The binder covered a stretch of acetyl esterase centred on the β-strand from Ala270 to Tyr275. Beside that strand lay a helix bearing Lys261, Ile264 and Glu265, and a nonpolar patch formed by Leu177, Ala242, Pro269 and Val271.

Target sequence: MTFIHPALQPLLDASKQQPDLSSTPIETARAGSAQRARNRPPGPAIDKVTDLTVKGDDGHEIPIRIYRPANPIGVVIALHGGAWMLGSIDTFDSVARHLANDSGLAVVSVEYRLAPEHPFPAALDDAWAVTCWAAEHGASHGLPSQRLMIMGESAGANLAAVVALKARDAGAPTLRLQALVYPPVDARLQGESMDRFGEGYLLTKNDMAHALKNYGLGTRVKAEDWRLSPLLAPSHGGVAPALLVSAECDPLCSDASAYAKALIEANVPAVHVVYTSVTHLFFGMRGAIDASEQAQKQVASALRDAALK

Starting minibinder: MSLKEEILELAKEFGIEFKEEDFDWDTLEELEDENGNVTISIDSKDKKIRLEAIRLKNGEIYLRRVALLER

Predicted structure:
Amino acid sequence: MTFIHPALQPLLDASKQQPDLSSTPIETARAGSAQRARNRPPGPAIDKVTDLTVKGDDGHEIPIRIYRPANPIGVVIALHGGAWMLGSIDTFDSVARHLANDSGLAVVSVEYRLAPEHPFPAALDDAWAVTCWAAEHGASHGLPSQRLMIMGESAGANLAAVVALKARDAGAPTLRLQALVYPPVDARLQGESMDRFGEGYLLTKNDMAHALKNYGLGTRVKAEDWRLSPLLAPSHGGVAPALLVSAECDPLCSDASAYAKALIEANVPAVHVVYTSVTHLFFGMRGAIDASEQAQKQVASALRDAALK
Amino acid sequence: MSLKEEILELAKEFGIEFKEEDFDWDTLEELEDENGNVTISIDSKDKKIRLEAIRLKNGEIYLRRVALLER
């Protein structure tokens, strides 16, 4: 029997009494996500927090928030989770503040376009545009952009992994590290943890299938396309080194394990860290679950070390 | 550099520190896969940490997985 951290049991019990993602109107799901984020303890104050926009490839405005400590030693692009359908700069605010405070990096949080209104590849295009913007223009905003890293949580980690592959293919910008928190990297929804933890542990296999369909699987993109399934890229050689962080009781744990192995077999340094007794979403539960703080500090430490190399 | 020294150094590169004495390195297990790569695994003495490294056919060693086993 799998042990679950006691702080998670009420969430598991509550989730059994609510409709799943596929049965929830999108505006209801977004409102619920926003309310849960407002209920979290606020993150620390950061020396300078600035909202601005970055132009995308078609000229649309991409909102970003820059969390800048007093003497930033590098820059990390931060991509929130939410199944490509949910989440925002605001829902990720506490995590971004802790990341900036713990690492000493400037954190650039991205308000990428969401499905279903903006299906694949809109979110990816926005994440890419902001990453390129940071490299090319970050210095004019006081950012030490020569030391650039990327991180993401859940769907945001999928985007981060694909951006890292795009940067490798383009030869720029150089990313010193990708920090991937429970990344979906294989849209075929297979593997041991998908089978073992696909029901009853907050994120379900059915939630993933619904998220992928709304993102564009089967209409805009095939499961084997590496821009959706970075595990299936033809080559992983030369991509940014990776820290992958997973919850044990998460259908996506096997995805991260497989991705770390694929990177290592391509001579790319990668480490997969698994936190036991916790589920998907644990990363944002600082204050309630000790593992959340530990994982956030571990990501911050790895990003800081990459900046200082 | 010994195998344990390499594993500990790789962990440091990702901001993960372990003390050499926290493990009984004589209990280290190796399992070769179909591609000739060897997975190397060991648990800490207190069973709170599992380390997995992979040794590629070319002899290079990478730290693949660190499981932080909560009680």

The binder paired its fourth strand with the target strand and rested Phe14, from its first helix, on the patch. It had 71 residues, so all higher numbers belong to the target. Every structure and binding outcome here was computed, and none was measured.

The first design carried p.Glu60Lys: a better binder, by prediction. On the binder's fourth strand, both side chains only brushed target Asn267, while binder Ile16 gained contact with Val271. Reversing the charge may have suited the neighbourhood of acidic Glu265, though no salt bridge appeared. This became the working design.

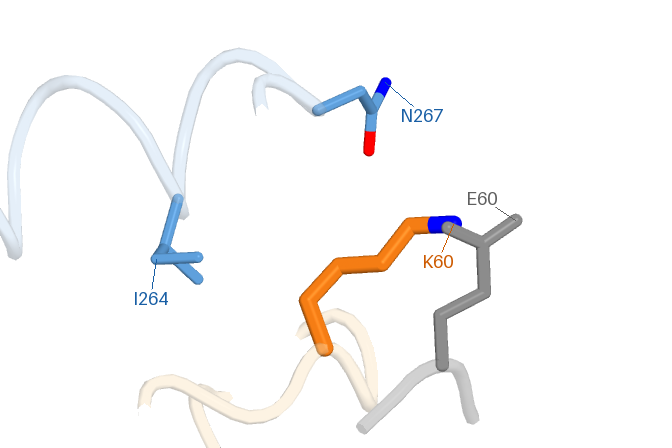
Close-up of p.Glu60Lys, with the old side chain gray, the new one orange, and target Ile264 and Asn267 blue. Throughout, dashed lines are the polar contacts of just the one model drawn; the description keeps to bonds found in a majority of the models.

Binding-wise, the p.Glu70Tyr variant was predicted to be improved. The glutamate, in the binder's tail, had lacked a steady partner in the working design. Tyrosine lay against target Phe3 and His5 and hydrogen-bonded to the latter, so its ring probably helped by extending the interface onto an aromatic surface. The mutation was kept.

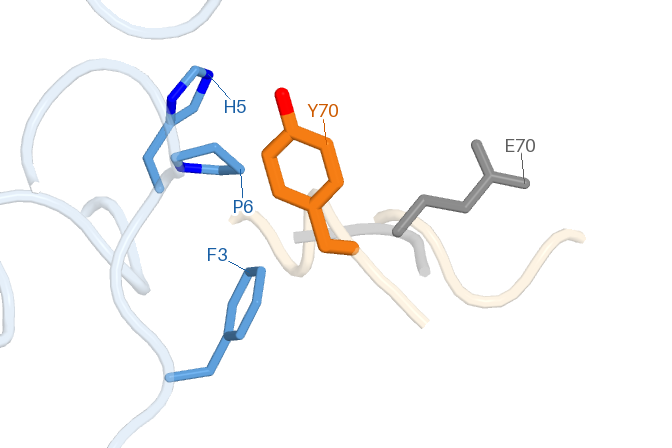
p.Glu70Tyr beside target Phe3, His5 and Pro6.

Together, p.Phe14Asn, p.Ile16Gln, p.Leu56Gln and p.Ala67Ser pushed predicted binding sharply downward. Binder Phe14 had covered the nonpolar patch, Ile16 had touched Val271, Leu56 the target helix, and Ala67 Tyr275. With all four made polar, the binder could not be placed reliably. Lost hydrophobic packing was the likely cause, though no single mutation could be blamed, and the set was dropped.

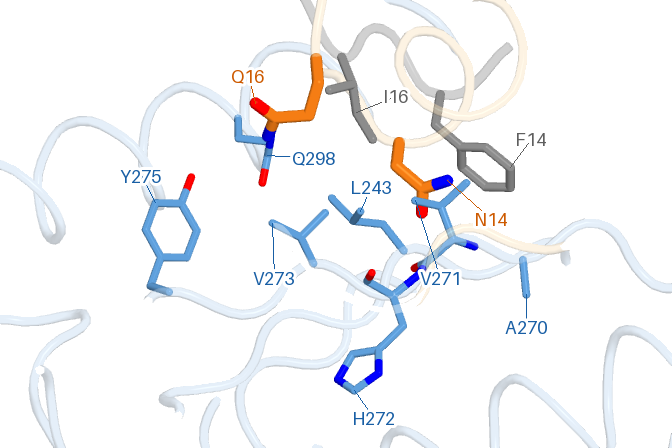
p.Phe14Asn and p.Ile16Gln, laid onto the earlier pose, near target Leu243, Val271 and Gln298.

The p.Tyr62Phe variant was built from the working design and was modelled as the stronger binder. This fourth-strand ring gave up its hydrogen bond to target Ser257 but stayed against Ala260, Lys261, Ile264 and His272. Elsewhere, the backbone of binder Gly15 bonded to Gln298 and Asp305, and binder Arg71 formed a salt bridge with Glu248. The hydroxyl may have cost more to bury than its bond repaid. Phe62 was retained.

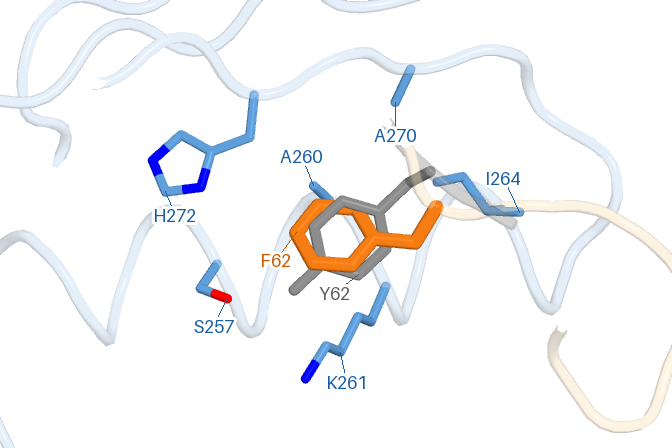
p.Tyr62Phe among target Ser257, Ala260, Lys261, Ile264 and His272.

Next came p.Leu10Glu: a worse binder in the calculation. Leucine, on the binder's first helix, had grazed target Val271, whereas glutamate grazed Pro269. The pose shifted, separating binder Phe14 from Pro241 and binder Ile16 from Val271. A charge seemed unwelcome beside the nonpolar patch, and Leu10 stayed.

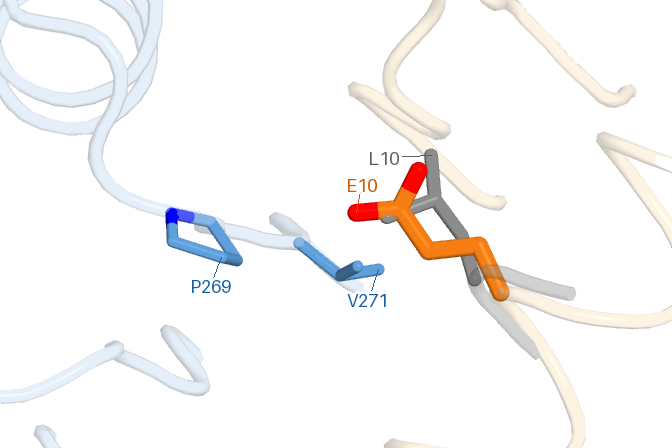
p.Leu10Glu near target Pro269 and Val271.

In predicted binding, the variant with p.Glu13Asp, p.Leu63Tyr, p.Arg64Lys and p.Val66Ile was severely impaired. Binder Glu13 and Leu63 had made backbone hydrogen bonds with Lys309 and His272, respectively, while Arg64 and Val66 leaned on target Val274. No credible complex emerged afterwards, leaving the cause unresolved, and none of the four was adopted.

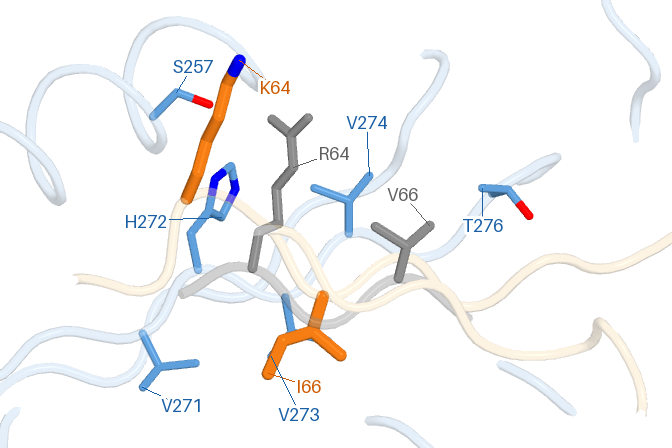
p.Val66Ile and p.Arg64Lys with target His272, Val274 and Thr276.

Basically, p.Leu28Glu, p.Ala67Ile, p.Leu69Pro and p.Tyr70Asp pushed expected binding downward. Binder position 28 had no steady contact either way. In a shifted pose, positions 67 and 69 lost their backbone hydrogen bonds, and Asp70 met target Thr276 and Ser277 without reaching Phe3 or His5. Proline cannot donate a backbone hydrogen bond and aspartate has no ring, so either could have loosened the tail. The working design stood.

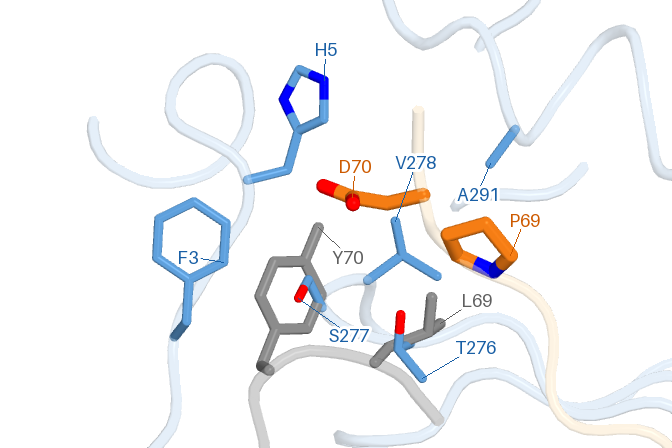
p.Tyr70Asp and p.Leu69Pro, with the old binder laid onto the new pose, near target Phe3, His5 and Ser277.

Built from the working design, the variant with p.Arg64Glu and p.Arg65Val was the stronger predicted binder. On the binder's pairing strand, Arg64 had rested on target His272 and Val274; Glu64 hydrogen-bonded to Ser257 and His272. Val65 preserved the backbone pairing and added contact with target Val273. A carboxylate suits such hydrogen-bond donors and valine favors strands, so either might have contributed. Both were carried forward.

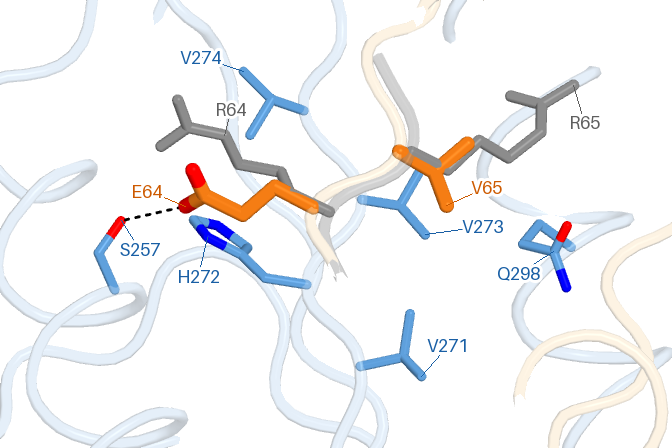
p.Arg65Val and p.Arg64Glu with target Ser257, His272 and Val273.

Then came p.Glu13Phe with p.Leu68Asn: no change in computed binding. Binder Phe13 kept the backbone bond to Lys309 and added packing against it, Pro241 and Pro269. In the tail, Asn68 hydrogen-bonded to target Thr276, which leucine had only skimmed. The added contacts did not explain the flat result, and the pair was set aside.

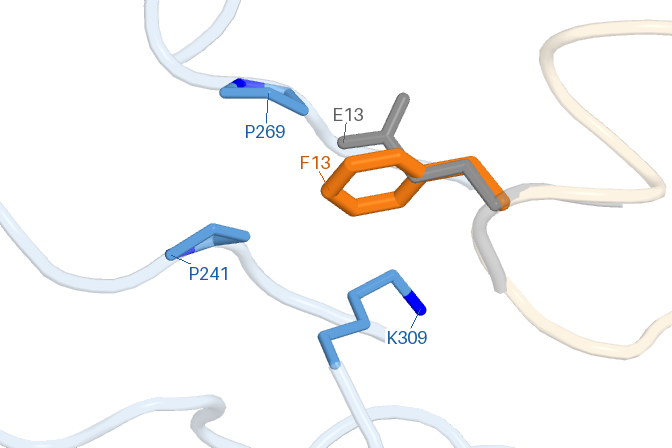
p.Glu13Phe beside target Pro241, Pro269 and Lys309.

Binding-wise, the p.Leu10Phe variant was predicted to be greatly impaired. Leucine had sat against target Val271, and the larger ring also reached Ile264 and Ala270. However, binder Ile16 lost contact with Gln298, and binder Asn58 lost its hydrogen bond to Asn267. The extra bulk may have disturbed the surrounding fit, so leucine remained.

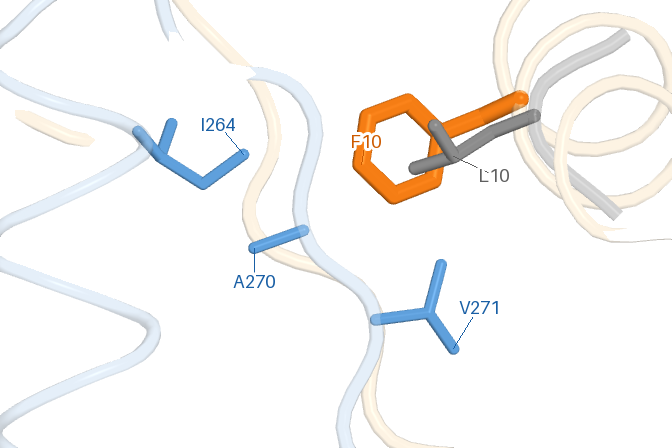
p.Leu10Phe with target Ile264, Ala270 and Val271.

Tried again on the updated working design, p.Leu10Glu pushed modelled binding downward. Leucine's packing against target Val271 gave way to glancing contact with Ala270 and Val271, and binder Gly15 lost its backbone bond to Gln298. As before, this nonpolar surface probably offered a carboxylate nothing in return for lost water. The mutation was discarded.

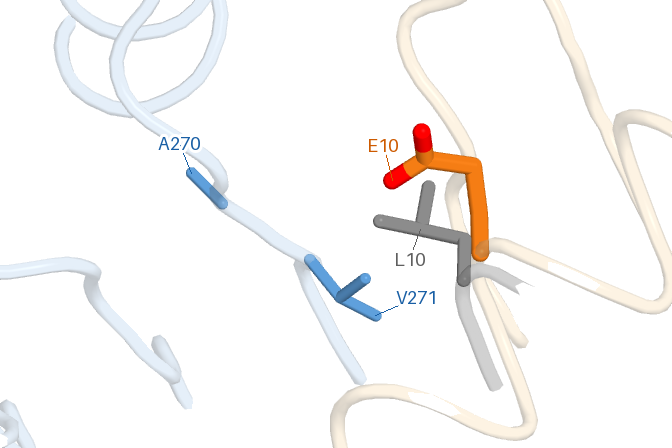
p.Leu10Glu beside target Ala270 and Val271.

The variant with p.Glu13Lys and p.Glu64Pro was built next, and it was by far the weaker binder in prediction. Binder Glu13 had made a backbone bond to Lys309, and Glu64 had bonded to target Ser257 and His272; now no dependable pose was found. Proline could have distorted the pairing strand, or lysine could have repelled Lys309. Neither was kept.

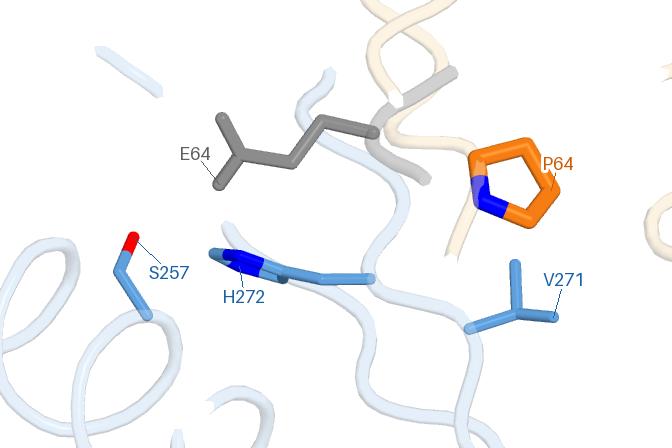
p.Glu64Pro near target Ser257, Val271 and His272.

Another design combined p.Glu13Phe, p.Leu56Tyr, p.Ala67Ile and p.Leu69Gly: a better binder, as computed. Binder Phe13 again added packing against Pro241, Pro269 and Lys309. Ile67 held alanine's backbone bonds and contact with target Tyr275 while also reaching Val273, as a larger nonpolar side chain can. Gly69 traded packing against target Tyr275 and Ala291 for a backbone bond to Thr276, and neighbouring Tyr70 gained target Pro6. On the third strand, Tyr56 only grazed target Lys261, where leucine had lain against Lys261 and Ile264. Credit could not be divided, and all four entered the working design.

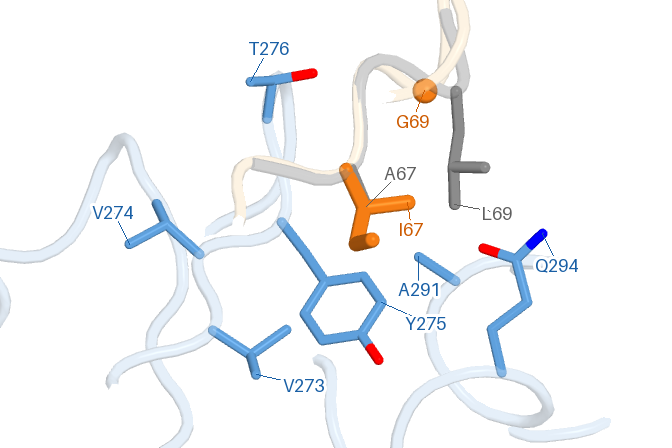
p.Ala67Ile and p.Leu69Gly with target Val273, Tyr275, Thr276 and Ala291.

In expected binding, the p.Val66Ile variant was essentially unchanged. Both side chains at this fourth-strand position only skimmed target Val274 and Thr276, so the extra carbon apparently had little to touch. Valine stayed.

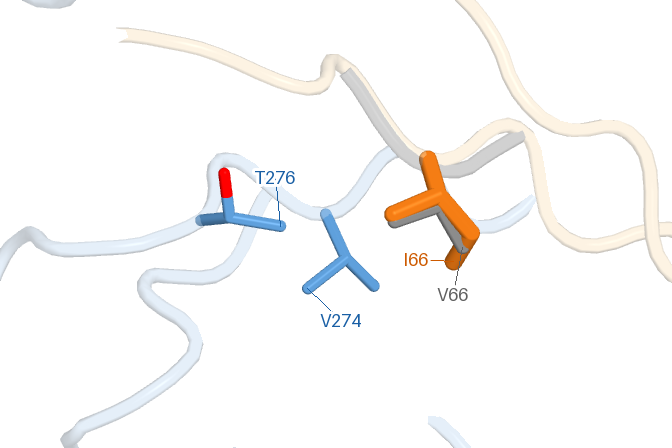
p.Val66Ile near target Val274 and Thr276.

Jointly, p.Phe14Met, p.Ile54Leu, p.Leu63Ala and p.Glu64Tyr drove predicted binding steeply downward. Binder Ile54 had scarcely met Lys261, but Phe14 had covered the patch, Leu63 had paired with target His272, and Glu64 had bonded to target Ser257 and His272. The variant yielded no trustworthy pose and was rejected. Losing the ring or the carboxylate was a plausible cause, though neither was tested alone.

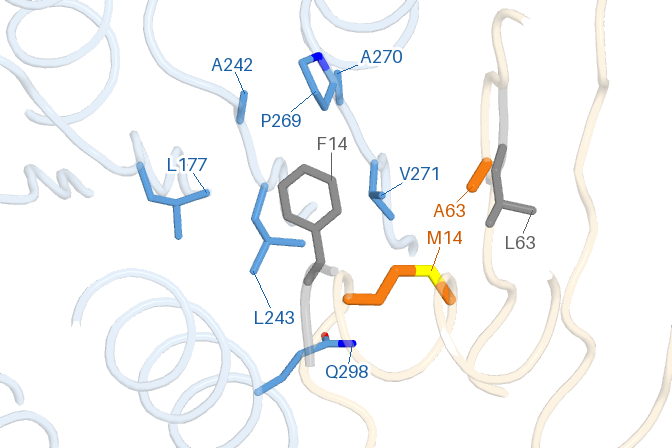
p.Phe14Met and p.Leu63Ala with target Leu177, Ala242, Leu243 and Val271.

The variant with p.Lys4Leu and p.Val66Ile, made from the working design, was predicted to be neither stronger nor weaker. Binder position 4, on the first helix, had no steady contact before or after. Ile66 settled more closely against target Val274 than valine had, while binder Phe14 and Gly15 lost backbone bonds to Gln298, perhaps offsetting any gain. Both mutations were left out.

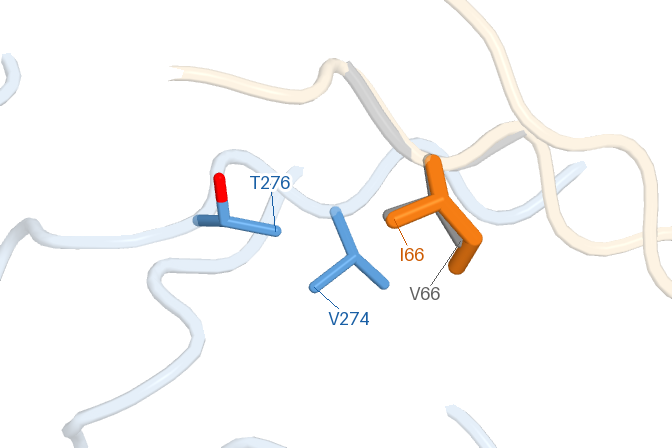
p.Val66Ile beside target Val274 and Thr276.

The best design overall thus carried p.Glu13Phe, p.Leu56Tyr, p.Glu60Lys, p.Tyr62Phe, p.Arg64Glu, p.Arg65Val, p.Ala67Ile, p.Leu69Gly and p.Glu70Tyr. It was predicted to bind far better than the start, with a confidently modelled interface.

Final sequence: MSLKEEILELAKFFGIEFKEEDFDWDTLEELEDENGNVTISIDSKDKKIRLEAIRYKNGKIFLEVVILGYR

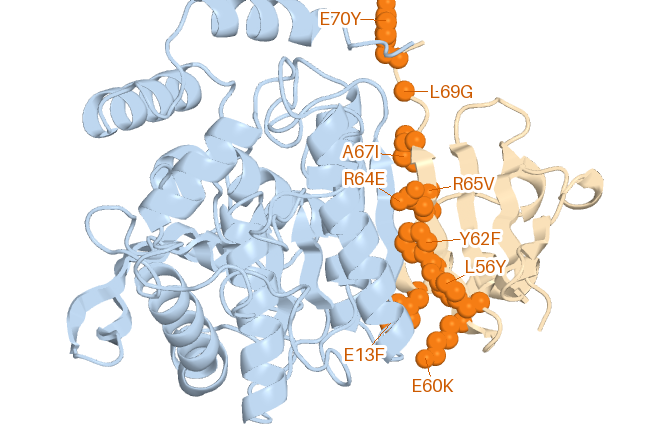
The whole final complex, with the target pale blue, the binder pale orange, and side chains that differ from the start as orange spheres.

The predictions favored a binder whose positions 63, 65 and 67 paired backbone to backbone with target His272, Val274 and Thr276. Around that strand, they favored Phe14 on the nonpolar patch with aliphatic Leu10 and Ile16 alongside, phenylalanine at 62 against the target helix, lysine over glutamate at 60, and tyrosine at 70 reaching target Phe3 and His5. A hydrogen-bond acceptor at 64 and β-branched nonpolar residues at 65 and 67 also fitted, though they arrived only in combinations, as did Phe13, Tyr56 and Gly69. Enlarging binder Val66 to isoleucine offered nothing.

The predictions argued against an acidic or bulky aromatic residue at binder position 10. Less directly, because those mutations came in groups, they also disfavored replacing the rings at 14 and 70, turning nonpolar contacts polar, and placing proline in or just beyond the pairing strand.